# Interface mutations in a nanobody designed against a Streptomycetaceae response regulator

The target was a DNA-binding response regulator from Streptomycetaceae, and the sequence used may represent a single domain of the protein.

Target sequence: MQSATLHRVPHEGAAAPPAPQPAVGLLAPEEQRLLLLLADGLPLDAIARRLCTSSRTLRRRIRVLCDRIGVRTPLQAAVWAARRGLI

Starting nanobody (VHH): QVQLVESGGGLVQPGGSLRLSCAASRSISTFSVVGWYRQAPGKERESVASHIKRLGTYYADSVKGRFTISRDNAKNTVYLQMNSLKPEDTAVYYCTTYDRREDEWSWGQGTQVTVSS

The predicted pose of the binder on its target:
Amino acid sequence: MQSATLHRVPHEGAAAPPAPQPAVGLLAPEEQRLLLLLADGLPLDAIARRLCTSSRTLRRRIRVLCDRIGVRTPLQAAVWAARRGLI
Amino acid sequence: QVQLVESGGGLVQPGGSLRLSCAASRSISTFSVVGWYRQAPGKERESVASHIKRLGTYYADSVKGRFTISRDNAKNTVYLQMNSLKPEDTAVYYCTTYDRREDEWSWGQGTQVTVSS
Repeated sequence: MQSATLHRVPHEGAAAPPAPQPAVGLLAPEEQRLLLLLADGLPLDAIARRLCTSSRTLRRRIRVLCDRIGVRTPLQAAVWAARRGLI
Repeated sequence: QVQLVESGGGLVQPGGSLRLSCAASRSISTFSVVGWYRQAPGKERESVASHIKRLGTYYADSVKGRFTISRDNAKNTVYLQMNSLKPEDTAVYYCTTYDRREDEWSWGQGTQVTVSS
């Protein structure tokens, strides 16, 4: 069900199925940056200001990211990424 | 930008141990991430060990139980203790940090580890 590419780091954005799976497991640079700020404990409004976006837009991006990787909370997304060496 | 200098690499027999050191140009207590990655010739870079503030410590499956990341804040130094080394661990090892204030990753120049009979 869930595939993890634990051998990749977020520096090229490539995938490997058979099985270089998953490009799906890779983060865009902005997603990595977002998760690093969340892991550091910054509140969402502070993150939004640093990224020059609205809190509403930031929450939507977090929800899209969480849905894509199959987790329910921003903290879970950060842990998901940490376990895979993506942050 | 912080400067990182790795040391402690070398040639070692299978089953041996090495401790890598990474000296930072400023306080490491302020970094959101400190960690180690490695790259073997012709292979992609891979994360080996990391400590992520508020989330804890993570290891690649290939090194779990054999490698330990640690730090000495007084010396601004991050360590990687590598035990039970295998030929597959042969690579250049890089210390990494993420600095929230600069929103930027930093890497050192790397230190070569060669595990060979």

Residues are numbered sequentially along each chain, without an antibody numbering scheme. The site on the target combined hydrophobic residues, mostly in helices (L36, L37, A39, A78, A82), with the charged side chains of R33, D40, R50 and R83. The starting nanobody met it with S32 of CDR1, with I52, R54, L55 and Y58 of CDR2, and with Y98, R100, D103 and W105 of CDR3.

All structures, and every gain, loss or neutral effect described here, were estimated by computation rather than measured. Each variant was built on and compared with the reference, meaning the best design up to that point.

## CDR3 and the charged residues of the target

R100->K underperformed the starting design in silico by a wide margin. The arginine had formed a salt bridge with target D40, rested against target L37 and L42, and made a backbone hydrogen bond to target R50. The lysine variant could not be placed reliably on the target. Keeping the positive charge was therefore not enough, although the contacts did not reveal why.

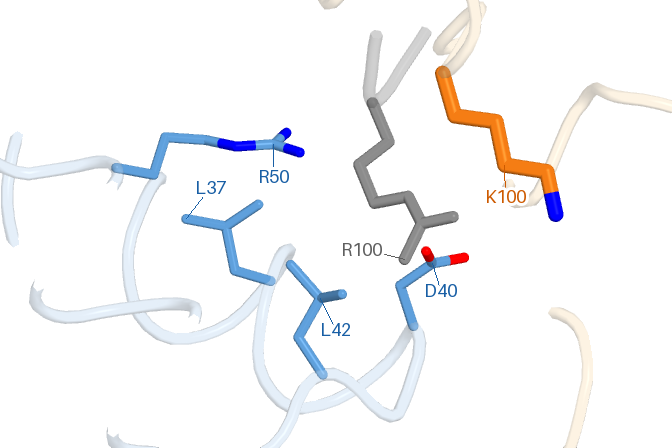
R100->K laid onto the reference pose near target L37, D40, L42 and R50, with the old side chain in gray, the new one in orange and target residues in blue. Here and below, any dashes link polar atoms that lie close in one sampled model; a bond that most other predictions lack is treated as absent in the text.

D103->E came out ahead in the prediction and became the reference. The aspartate had paired with target R33 alone, whereas the glutamate formed salt bridges with both R33 and R50 of the target. Its additional methylene probably supplied the reach to span the two arginines. The binder also shifted, bringing its framework residue Y37 against target P20.

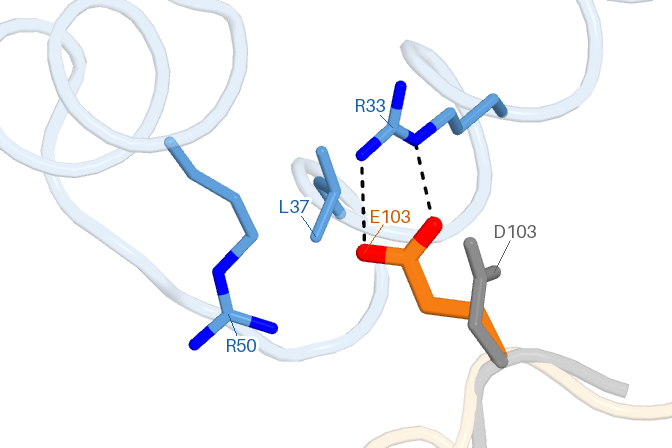
D103->E with target R33, L37 and R50, the previous binder laid onto the new pose.

For R100->Y + E103->L + W105->D, predicted binding was far weaker. The mutations removed the side chains that paired with target D40, R33 and R50, and put a carboxylate where tryptophan had covered target L36 and I87. No dependable complex emerged. Charge against a hydrophobic patch is usually costly, but the loss could not be assigned to any one mutation.

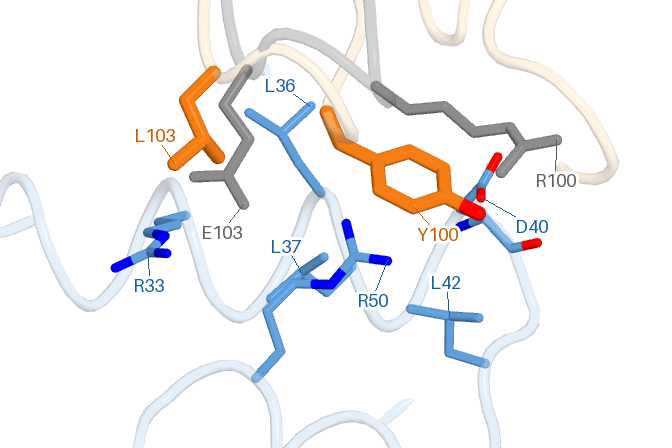
R100->Y and E103->L laid onto the reference pose near target R33, L36, L37, D40, L42 and R50.

## The hydrophobic face of the helices

Y58->L fell far behind the reference in the prediction. The tyrosine ring had lain against target A82 and R83, while leucine only grazed target V79 and A82. As the pose moved, binder R54 and L55 found new contacts with target A39 and V79, respectively, but binder E103 lost its salt bridge to target R50. A branched aliphatic side chain appeared to be a poor substitute for the flat ring.

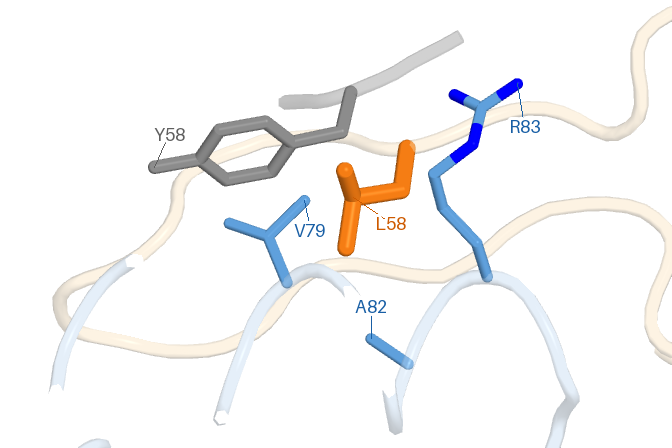
Y58->L beside target V79, A82 and R83.

L55->Q was expected to reduce affinity sharply. The leucine had sat against target A39 and A78, whose methyl groups offer no partner for a polar amide. The glutamine variant yielded no trustworthy pose, consistent with a need for nonpolar contact here.

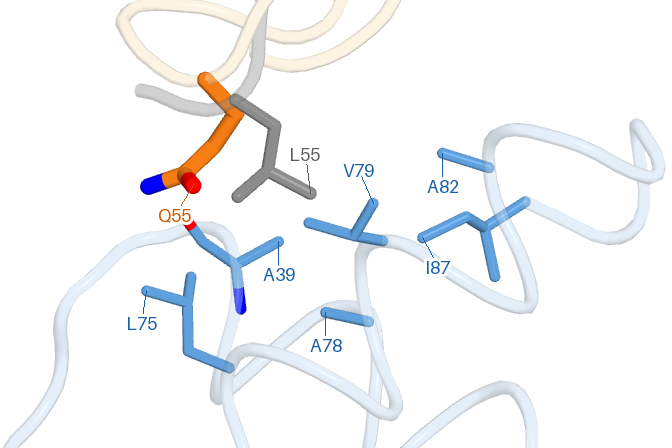
L55->Q laid onto the reference pose among target A39, L75, A78, V79, A82 and I87.

Y98->L strongly underperformed in silico. The tyrosine had leaned on target L36, and with leucine the binding mode became uncertain. Because leucine is itself hydrophobic, the size or shape of the aromatic ring was probably what mattered.

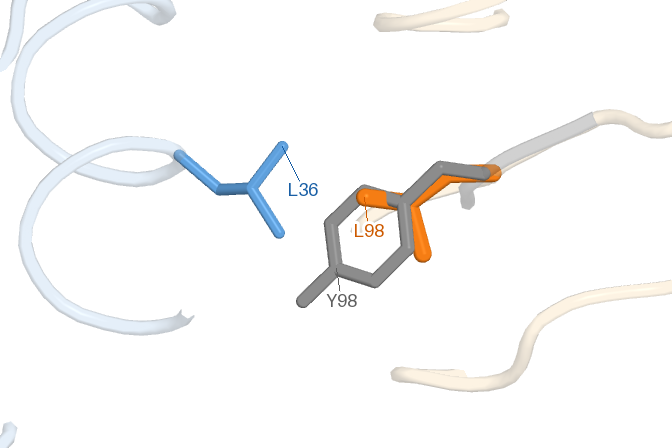
Y98->L laid onto the reference pose next to target L36.

With Y58->D, predicted binding was much weaker. A short, charged side chain replaced the ring that had covered target A82 and R83, and no reliable complex was obtained. Aspartate could in principle pair with that arginine, but this apparently did not make up for the lost surface.

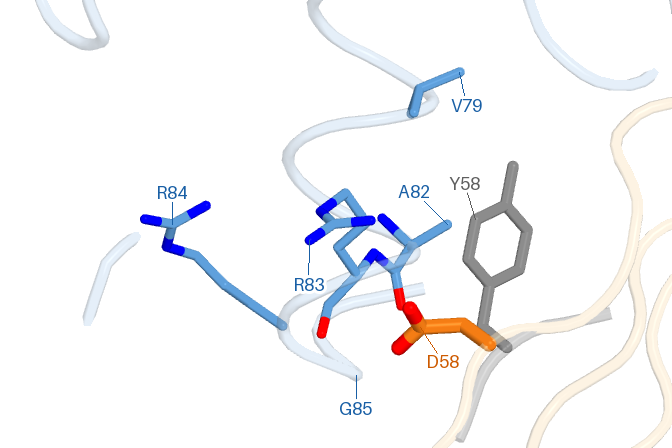
Y58->D laid onto the reference pose near target V79, A82, R83, R84 and G85.

Y58->F came out about level in the prediction and was not adopted. Despite a shift in pose, phenylalanine kept the contacts with target A82 and R83. Together with the leucine and aspartate variants, this suggested that the position depended on its ring and had little use for the hydroxyl.

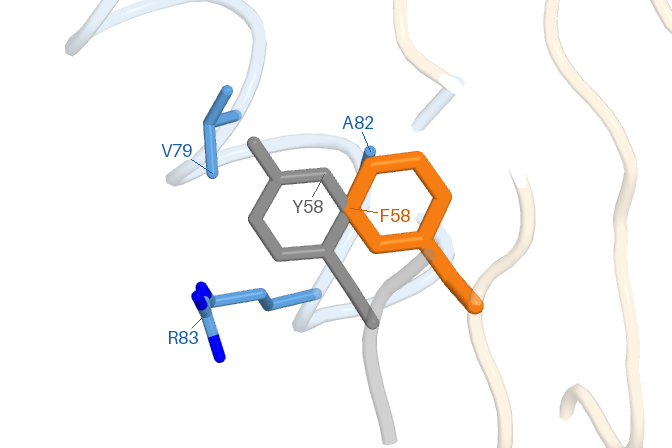
Y58->F beside target V79, A82 and R83.

## Target D40 and the surrounding surface

S32->T outperformed the reference in silico and was carried forward alongside D103->E. In the reference, the serine made only marginal contact with target D40. Threonine hydrogen-bonded to that residue and fitted against both it and target A39. Nearby, binder K53 gained a salt bridge to target D40, and binder R54 reached target A39. The added methyl group may have filled space while orienting the hydroxyl toward the carboxylate.

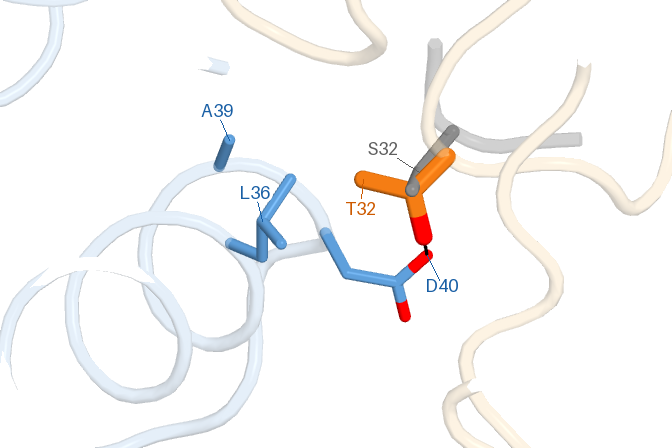
S32->T with target L36, A39 and D40.

K53->R + Y58->F + Y98->W was expected to enhance affinity, and all three mutations entered the reference. Arginine preserved the salt bridge to target D40, phenylalanine stayed on target A82 and R83, and tryptophan extended from target L36 onto L37. Binder L55 also gained contact with target L75, as did binder R100 with the surface of target R50. The larger indole was a plausible contributor, since Y58->F had been neutral alone, but its effect was not separated from the others.

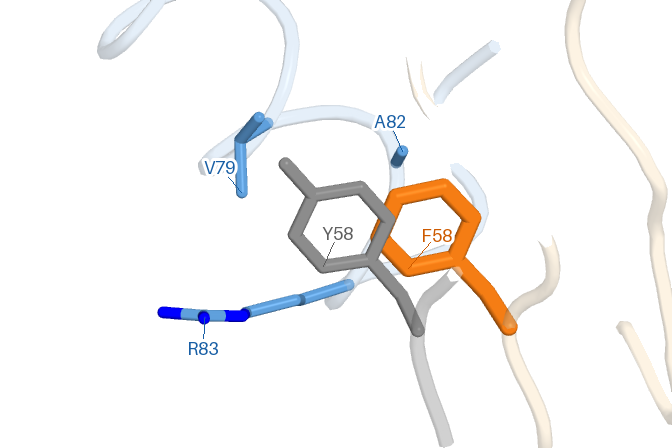
The Y58->F mutation of this variant, with target V79, A82 and R83.

R54->I + T96->D + R100->N came out far behind in the prediction. In the reference, binder R54 touched target A39 and G41, binder T96 touched target P20, and binder R100 engaged target D40, L42 and R50. The variant had no well-defined pose. Removing two positive charges near an acidic residue, or placing a carboxylate against proline, could each have contributed.

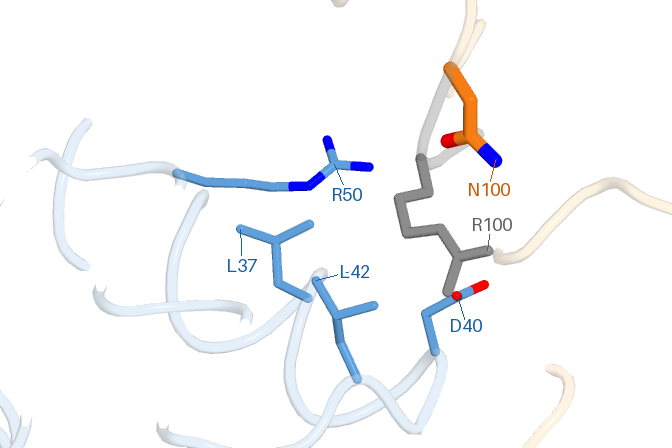
R100->N laid onto the reference pose near target L37, D40, L42 and R50.

## The polar contacts with target R33, D40 and R50

R101->E left predicted binding essentially unchanged, and the reference was retained. The arginine had no persistent partner, whereas glutamate formed a salt bridge with target R50. Binder R54 gained contact with target D40, but binder R45 lost its hydrogen bond to the target P18 backbone and binder L55 left target L75. These changes may have cancelled, or the new ion pair may have been worth little.

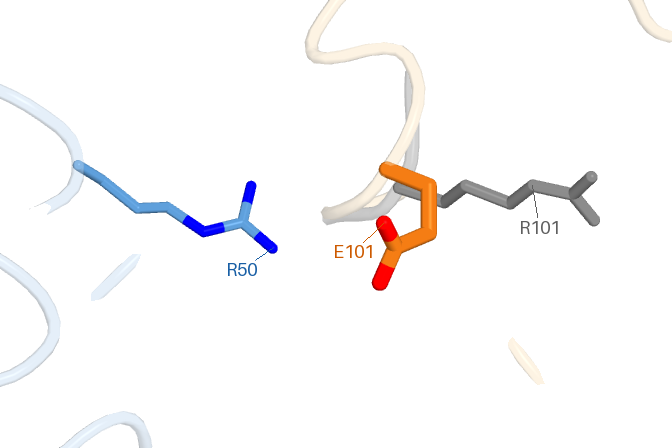
R101->E with target R50.

R101->E + E102->T + E103->L performed on a par with the reference in silico and was not kept. Binder E101 again paired with target R50, and position 102 made no lasting contact before or after. Leucine at 103 exchanged the salt bridges to target R33 and R50 for nonpolar contact with target R33 and L37. Binder W98 also reached target R33, and binder W105 hydrogen-bonded to target Q32. The salt bridges at 103 thus seemed replaceable when other contacts compensated.

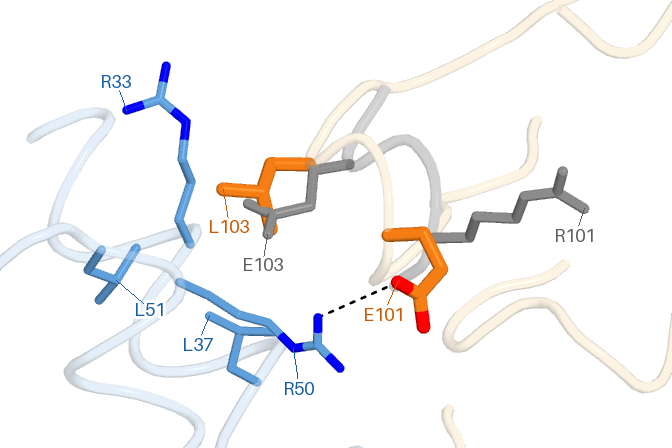
E103->L and R101->E with target R33, L37, R50 and L51.

R53->Q underperformed in silico. Arginine had formed a salt bridge with target D40, but neutral glutamine merely brushed target A39 and D40. Contacts of binder L55 with target L75 and of binder W105 with target A19 also disappeared. Since both lysine and arginine had made the salt bridge, positive charge was the likely asset at this position.

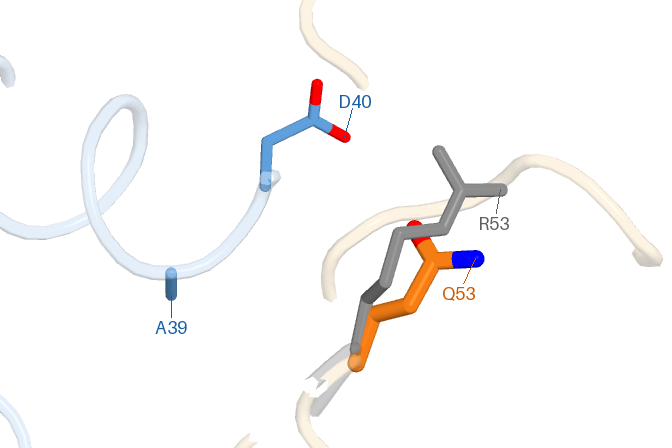
R53->Q beside target A39 and D40.

R100->G was expected to leave affinity about the same, so arginine was retained. Glycine gave up the side-chain contacts with target D40 and L42 but kept the backbone hydrogen bond to target R50. In the shifted pose, binder E103 met target L37 and binder L55 lost target L75. The contacts did not explain why glycine was tolerated when lysine had not been, although the mutations adopted in between may have lessened reliance on this position.

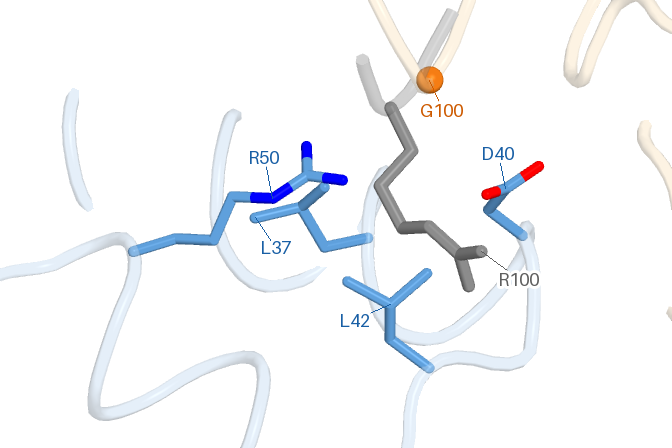
R100->G with target L37, D40, L42 and R50.

R100->S finished roughly even in the prediction and did not replace the reference. Serine hydrogen-bonded to target D40 in place of the salt bridge and preserved the backbone bond to target R50. The pose moved, with binder E103 gaining target L37 and binder R45 losing its packing against target P18. In this background, the arginine side chain appeared dispensable.

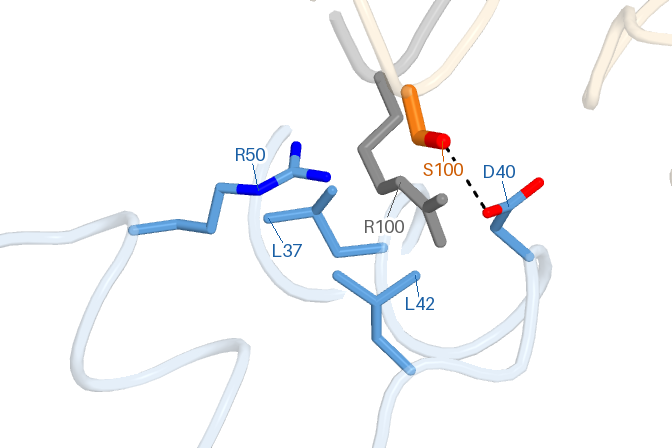
R100->S with target L37, D40, L42 and R50.

## Target L36 and the proline-rich loop

For V33->L + R101->E + W105->Y, predicted binding was similar to that of the reference, which stayed in place. Leucine made fuller contact with target L36 than valine had, and glutamate paired with target R50. Tyrosine kept target L36 but lacked the tryptophan's contacts with target A19, P20 and I87. The pose shifted, and binder R45 lost its hydrogen bond to the target A19 backbone. Gains on the helices may have offset losses on the loops.

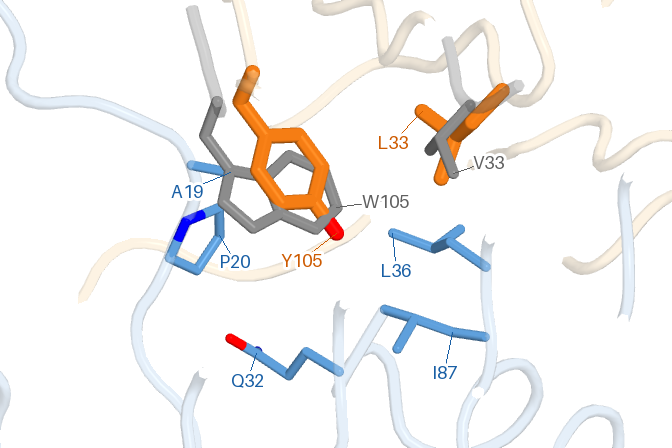
W105->Y and V33->L with target A19, P20, Q32, L36 and I87.

## The interface as a whole

The best design carried S32->T + K53->R + Y58->F + Y98->W + D103->E. It far outperformed the starting nanobody in silico, and its interface was modelled with confidence.

Final nanobody: QVQLVESGGGLVQPGGSLRLSCAASRSISTFTVVGWYRQAPGKERESVASHIRRLGTFYADSVKGRFTISRDNAKNTVYLQMNSLKPEDTAVYYCTTWDRREEEWSWGQGTQVTVSS

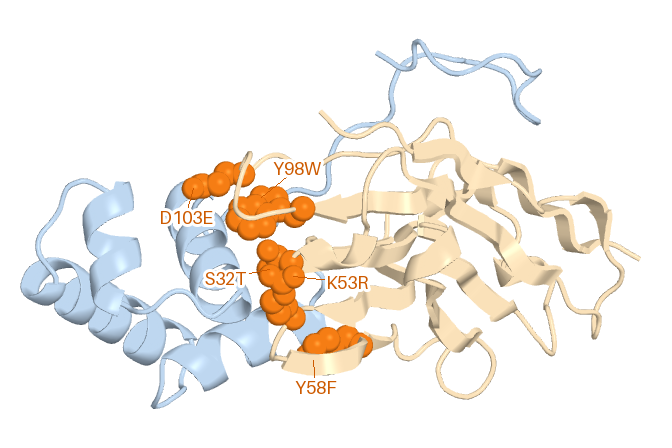
The final complex, with the target in pale blue, the binder in pale orange and the side chains that differ from the start as orange spheres.

The predictions favored a binder that covered the target's hydrophobic surface with large nonpolar side chains. This meant an aromatic ring at binder position 58 against target A82 and R83, another at 98 against target L36 and L37, and leucine at 55 against target A39 and A78. In the final model, binder W105 linked target L36 and I87 to the proline-rich loop at target A16 to P20. Binder framework residues Y37, R45, Y94 and W107 also touched that loop, but were never varied.

Among the polar contacts, the predictions favored threonine at binder position 32 and a positive charge at 53, both directed at target D40, and glutamate over aspartate at 103 to span target R33 and R50. An extra salt bridge from binder position 101 brought no net gain. Binder position 100 accepted glycine or serine in the final background, whereas lysine in the starting design and the combinations containing tyrosine or asparagine were strongly disfavored. The clearest changes to avoid in the binder, according to the predictions, were removing the ring at 58 or 98, making 55 polar and neutralizing 53.